# Designing a minibinder against an archaeal phosphatase domain protein

A surface that mixes hydrophobic side chains with charges of both signs poses a chemical problem: a binder has to cover nonpolar area without leaving polar groups cut off from water and unpaired. The site here was such a surface, a largely helical patch on the phosphotyrosine protein phosphatase I domain-containing protein from a Candidatus Woesearchaeota archaeon. All structures and binding effects described here were inferred by computation, not observed in experiments.

Target sequence: MKTIEIICSANHDRSPVGELFVKQHIELRGIQGYRVLSSGTFLHDFRTGNVPIKSAIFYMRLASDLGLLSAKERKDVEALDEASESDLVKRAYLIANDKLLSLARYQKAIAMQELGFHPGGLKPQSDQTQLQENVAAIWCMTNKHVRAVQELYGQGAPPIMLLDERADIQDPYCLGVQVYKEVIGQIWSAVQNRMREF

Starting minibinder, 84 residues: KSLFEELLDYVAEGDEKSVLSALKEISESDEELTPGMKKIILDILKRGKKDLIKAIENLGFSEEEKKEYKSTIESFEIEALANQ

This is the structural model for those sequences.
Amino acid sequence: MKTIEIICSANHDRSPVGELFVKQHIELRGIQGYRVLSSGTFLHDFRTGNVPIKSAIFYMRLASDLGLLSAKERKDVEALDEASESDLVKRAYLIANDKLLSLARYQKAIAMQELGFHPGGLKPQSDQTQLQENVAAIWCMTNKHVRAVQELYGQGAPPIMLLDERADIQDPYCLGVQVYKEVIGQIWSAVQNRMREF
Amino acid sequence: KSLFEELLDYVAEGDEKSVLSALKEISESDEELTPGMKKIILDILKRGKKDLIKAIENLGFSEEEKKEYKSTIESFEIEALANQ
Repeated sequence: MKTIEIICSANHDRSPVGELFVKQHIELRGIQGYRVLSSGTFLHDFRTGNVPIKSAIFYMRLASDLGLLSAKERKDVEALDEASESDLVKRAYLIANDKLLSLARYQKAIAMQELGFHPGGLKPQSDQTQLQENVAAIWCMTNKHVRAVQELYGQGAPPIMLLDERADIQDPYCLGVQVYKEVIGQIWSAVQNRMREF
Repeated sequence: KSLFEELLDYVAEGDEKSVLSALKEISESDEELTPGMKKIILDILKRGKKDLIKAIENLGFSEEEKKEYKSTIESFEIEALANQ
């Protein structure tokens, strides 16, 4: 049993969709001998709030600009900047990011539905990228992901490539249904191209 | 998890019965709806009103329940006009 793995940062918006599309392709064609999974190189840090302070502030501002924060939460977020105590920023980020995660799930599902894809097959839980045995291919959303995975495996790494050989696949996180549709469509096309050689 | 977050989950799952129930609970709740949450609810309705109305007619609700769900949808739409 050989592994095909799809990789992005948080394993929330991009790589689970890629995993689903590869699984569907394999099932439809009756391809045997492959296990398909997805993971995120930055999931643990994203989930725990161990992110660069600039990133935490960006996501707090995003949640505020999208109107997802209560009046109290907005006031707390607006008082924070890059000079603020890191634990205060981390806690505010985690609160704001919980709102963003719910919105992201909605935007992704609607985008999939409008493109004619069934969203019900997406895995229920995100996974941190880990070393795998018997890897046939690792397909990454961006060159940053390719480099991170190459560093993780070191010498003797399996084939690690961009999913879309022509371009990075942008992070659509909470950027709207239309951006999710563009990203999901790009992932779909890239999976079809990759699977032609299987 | 808030009523709003539950609504988003039900929409993502395509569970129209739960979407209708969540919208009604939100309309009856003291839970604060921010302007952004209201905008998202309106987007949900804009995209899915046809399917929600179809679900109201076809899921075996009583006539009283049908009236309540339709009134709930209308109340969110009226609120949108007041915010323009």

In the starting model, binder helix 1 placed F4 against target L68, L8 against S102, L103 and Y106, and V11 against Y106, while D9 formed a salt bridge with target R105. On binder helix 3, I44 met target Y106, and R47 reached I110, V177 and E114. Binder T34, in a loop, hydrogen-bonded to the backbone of target G67. Each variant was made from the best design so far and compared with it.

## Helices 1 and 3 around target Y106 and E114

When A12L was modeled, the predicted complex with the target was destabilized. On binder helix 1, alanine had only grazed target R105, Y106, A109 and Q113, whereas leucine packed against R105, Y106 and I110. Elsewhere, binder E5 gained a hydrogen bond to target S102 but also came near the like charge of D98. That repulsion, or crowding by the larger side chain, may have outweighed the added packing. Alanine was kept.

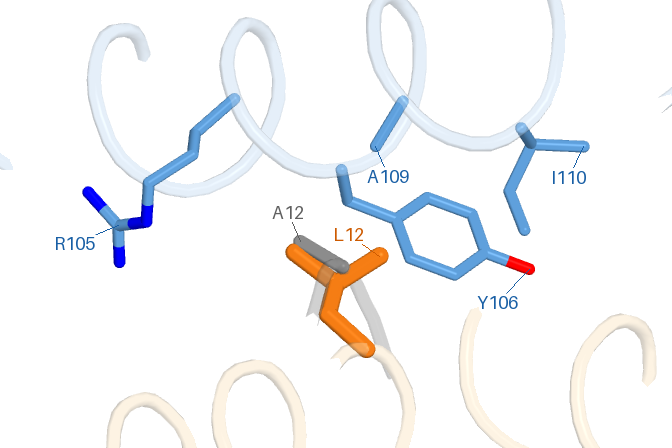
A12L beside target R105, Y106, A109 and I110, with the old side chain in gray, the new one in orange and target residues in blue. Each close-up shows one of several predicted models, with close polar atoms joined by dashes; some don't hold up in repeat predictions, and the text doesn't count them.

In the R47Q variant, predicted target binding was diminished. The helix 3 arginine had lain against target I110 and V177 and formed a salt bridge with E114. Glutamine still touched I110 and hydrogen-bonded to E114, but lost V177. A shorter, neutral side chain apparently could not do the whole job, and R47 stayed.

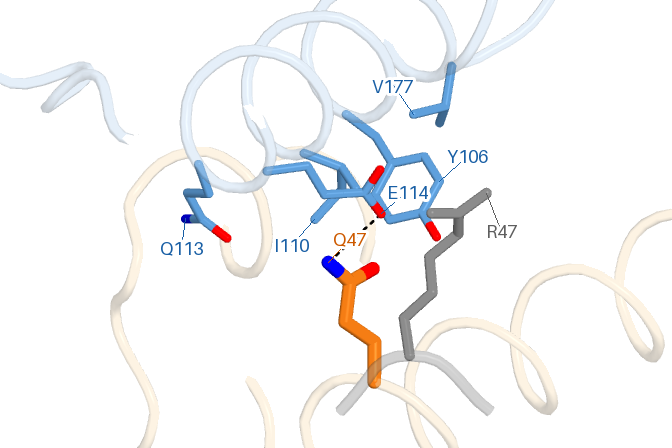
R47Q with target Y106, I110, Q113, E114 and V177.

R47K was a predicted loss for binding. Lysine preserved the positive charge, yet it only brushed target I110 and E114, and the salt bridge disappeared. Together with the glutamine result, this suggested that arginine's reach and broad guanidinium group mattered beyond charge alone. The substitution was dropped.

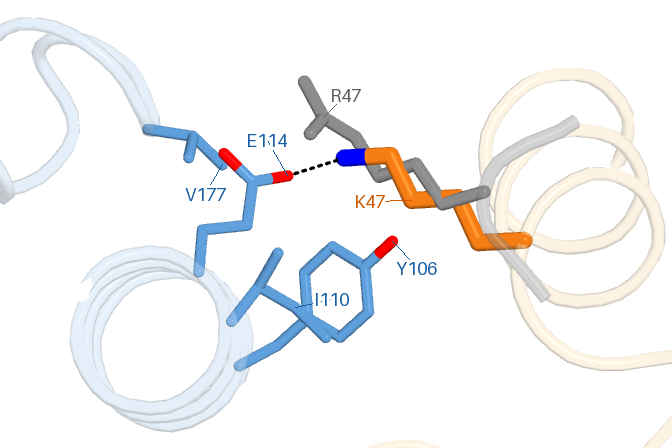
R47K with target Y106, I110, E114 and V177.

The combined substitutions E5D, I44R and R47L sharply reduced predicted affinity for the target. Binder E5 had skimmed target D98, K99 and S102, I44 had rested on Y106, and R47 had paired with E114. The variant could not be placed reliably, so its new contacts were unknown. Putting a charge into a packing position and removing a salt bridge were plausible costs, but no single substitution could be blamed. None was kept.

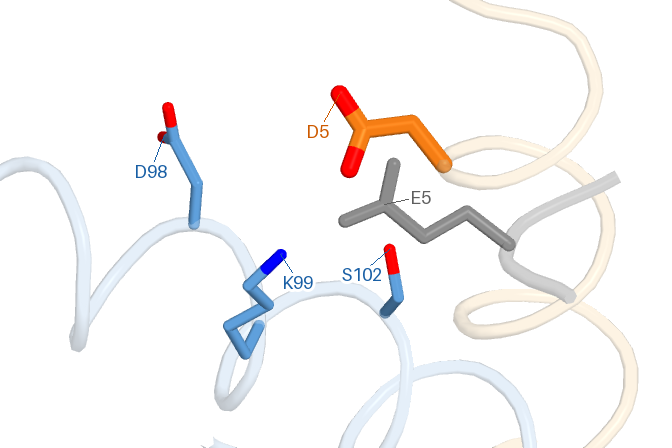
E5D near target D98, K99 and S102, with the variant laid onto the earlier design's pose.

## Helix 1 along target D98 to Y106

V11S was assessed as a probable improvement in binding and became the best design so far. Both valine and serine packed against target Y106 from helix 1. Serine is smaller and more polar, but the unchanged contact did not explain the gain.

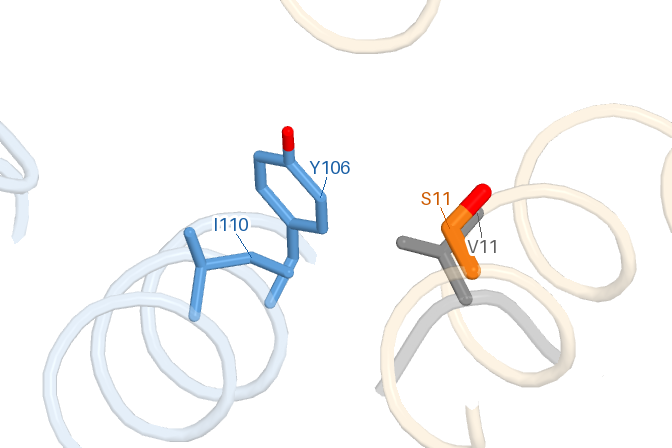
V11S beside target Y106 and I110.

When E5Q was modeled on that background, the predicted complex was stabilized. Binder E5 had made only glancing contact with target S102. Glutamine hydrogen-bonded to D98 and S102 and packed against K99 and S102. An amide can donate a hydrogen bond to an aspartate that a carboxylate would repel, which probably explained why a side chain of nearly the same size fitted better. Q5 was carried forward.

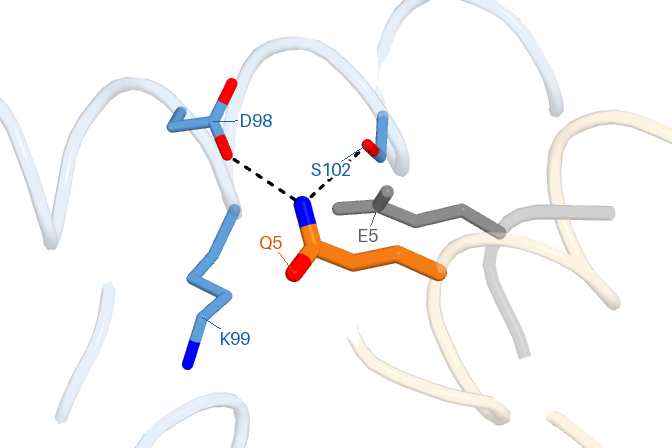
E5Q with target D98, K99 and S102.

## Helices 1 and 3 around target L103 and R105

In the variant carrying D9M, A12M and I40N, predicted binding was greatly diminished. Binder D9 had formed a salt bridge with target R105, while A12 had packed against Y106 and I40 against L103. No dependable bound arrangement emerged afterward. The lost charge, the extra bulk at position 12 and a polar amide facing leucine could each have contributed. All three substitutions were discarded.

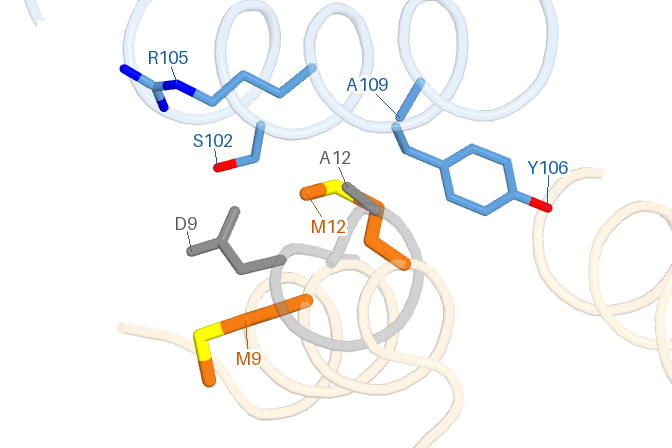
A12M and D9M with target S102, R105, Y106 and A109.

E13D together with K39R was a predicted gain for binding. On helix 1, E13 had lacked a stable target contact, but D13 formed a salt bridge with target R105, and binder D9 added a backbone hydrogen bond to the same arginine. Position 39, on helix 3, had no lasting contact as either lysine or arginine. The shorter acid's fit to R105 was the likelier explanation, although it was not tested alone. Both substitutions were carried forward.

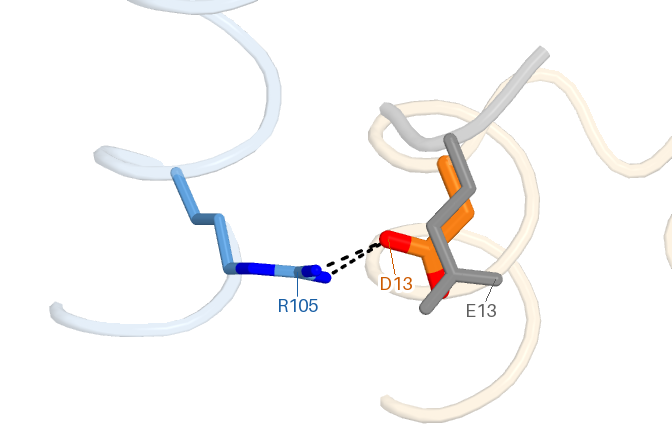
E13D beside target R105.

The substitutions D9E, M37F and D43E together reduced predicted affinity. Binder E9 kept the salt bridge with target R105 and the hydrogen bond to S102, and packed against both, but lost the backbone hydrogen bond to R105. On helix 3, F37 touched target G67 as well as L68, which methionine had already covered. Binder D43 had hydrogen-bonded to target Y106, whereas E43 only grazed Y106 and V177. In addition, binder K1 came near the positive charge of R105, and binder R47 lost its packing against I110. The added packing may not have repaid these losses, though the causes could not be separated. The variant was set aside.

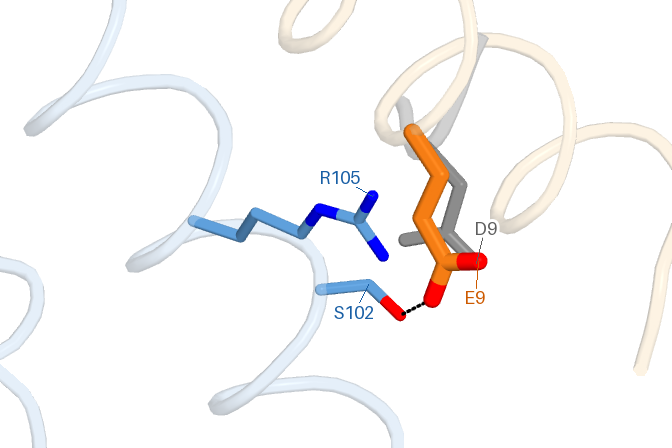
D9E with target S102 and R105.

## Helix 4 and the target-facing helices

E68D was assessed as probably neutral for binding. Neither acid made a steady target contact from this position on binder helix 4, consistent with the shortening having little effect. E68 remained.

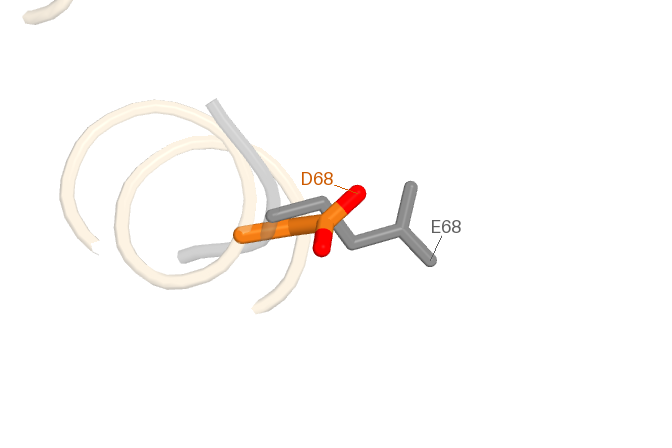
E68D, with no target residue close enough to be drawn.

When I40T was modeled, the predicted complex was destabilized. Isoleucine on binder helix 3 had packed against target L103, which threonine scarcely reached. Both side chains branch near the backbone, but threonine is smaller and carries a hydroxyl, so lost hydrophobic contact was the likely cost. I40 was retained.

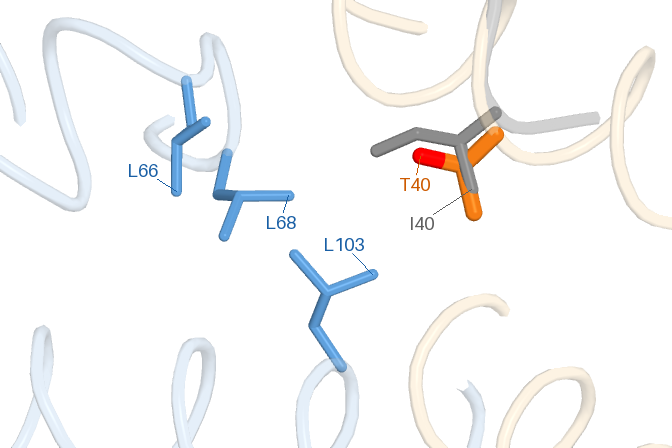
I40T with target L66, L68 and L103.

In the E6Q variant, predicted binding was preserved at about the same level. This was the same chemical exchange as E5Q, one residue along helix 1, but neither E6 nor Q6 engaged the target consistently. The benefit at position 5 therefore seemed to come from local partners rather than from lowering the binder's negative charge. E6Q was not adopted.

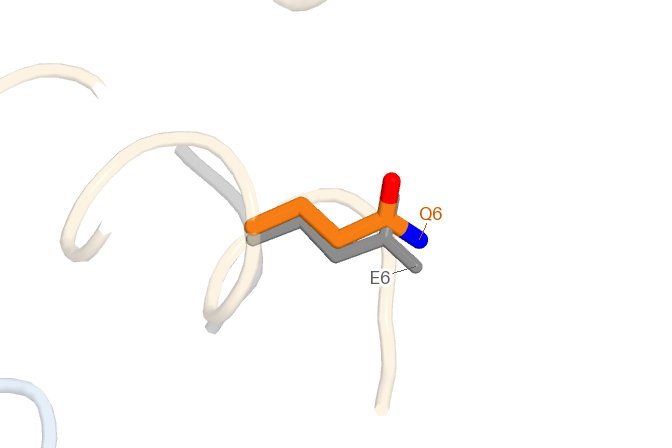
E6Q, with no target residue near enough to be shown.

L8K was a large predicted loss for binding. Leucine on binder helix 1 had nestled against target S102, L103 and Y106, and with lysine no trustworthy placement was found. Burying a charge in this largely nonpolar spot probably carried a heavy desolvation cost. L8 stayed.

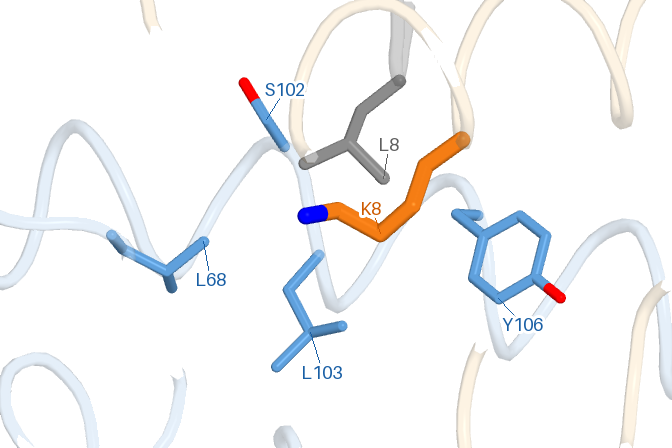
L8K with target L68, S102, L103 and Y106.

The substitutions S11W, S18K and I44A together enhanced predicted affinity, and all were carried forward. Binder W11 on helix 1 and A44 on helix 3 both packed against target Y106, as their predecessors had, while position 18 on helix 2 had no steady contact before or after. The gain came even though binder D43 lost its hydrogen bond to Y106 and binder R47 lost its packing against I110. A large aromatic ring on one helix and a smaller side chain on the other may have fitted around the tyrosine better, but no variant isolated either change.

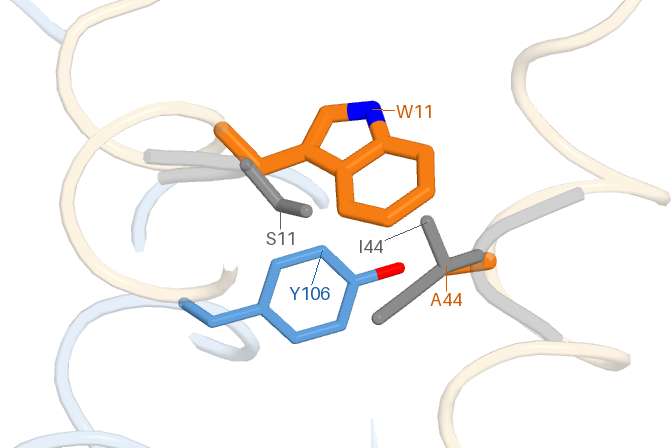
S11W and I44A beside target Y106.

K67E was assessed as probably making no difference to binding. It reversed a charge on binder helix 4, where neither side chain held a contact with the target, and it was not kept.

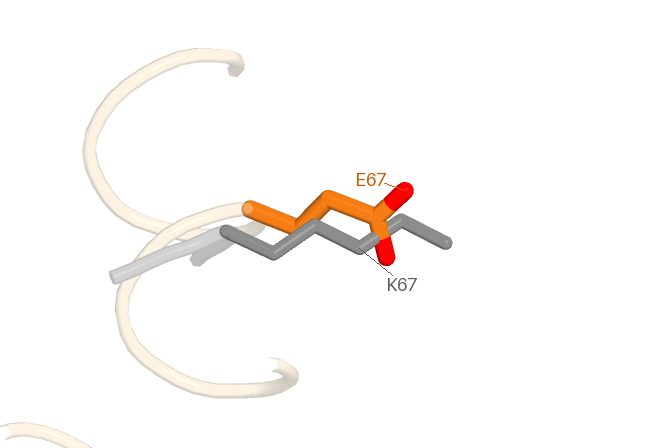
K67E, with no target residue close enough to appear.

## The interface as a whole

The overall best design carried E5Q, V11W, E13D, S18K, K39R and I44A relative to the start. It was predicted to bind far better than the starting design, and its interface was modeled with confidence.

Final sequence: KSLFQELLDYWADGDEKKVLSALKEISESDEELTPGMKRIILDALKRGKKDLIKAIENLGFSEEEKKEYKSTIESFEIEALANQ

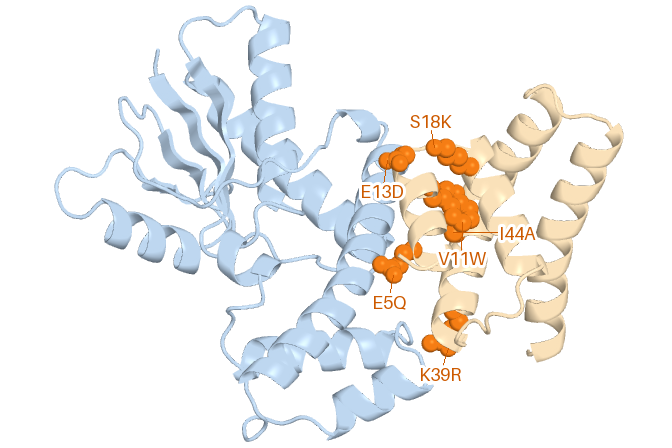
The whole final complex, with the target in pale blue, the binder in pale orange and the side chains that differ from the start as orange spheres.

The predictions favored a hydrophobic center, with binder L8 against target S102, L103 and Y106, and binder I40 against L103. Beside it, binder F4 and M37 covered target L68 and T34 bonded to the G67 backbone, although none of these three was varied alone. Around target Y106, the best combination had tryptophan at binder position 11 and alanine at 44. Serine had also outperformed valine at 11, so size alone was no guide there.

At the polar edges, the predictions favored a neutral amide at binder position 5 for target D98 and S102, aspartates at 9 and 13 for R105, and arginine at 47 for E114 and V177. They argued against a positive charge at position 8, a smaller polar residue at 40, extra bulk at 12, and replacing R47 even with lysine.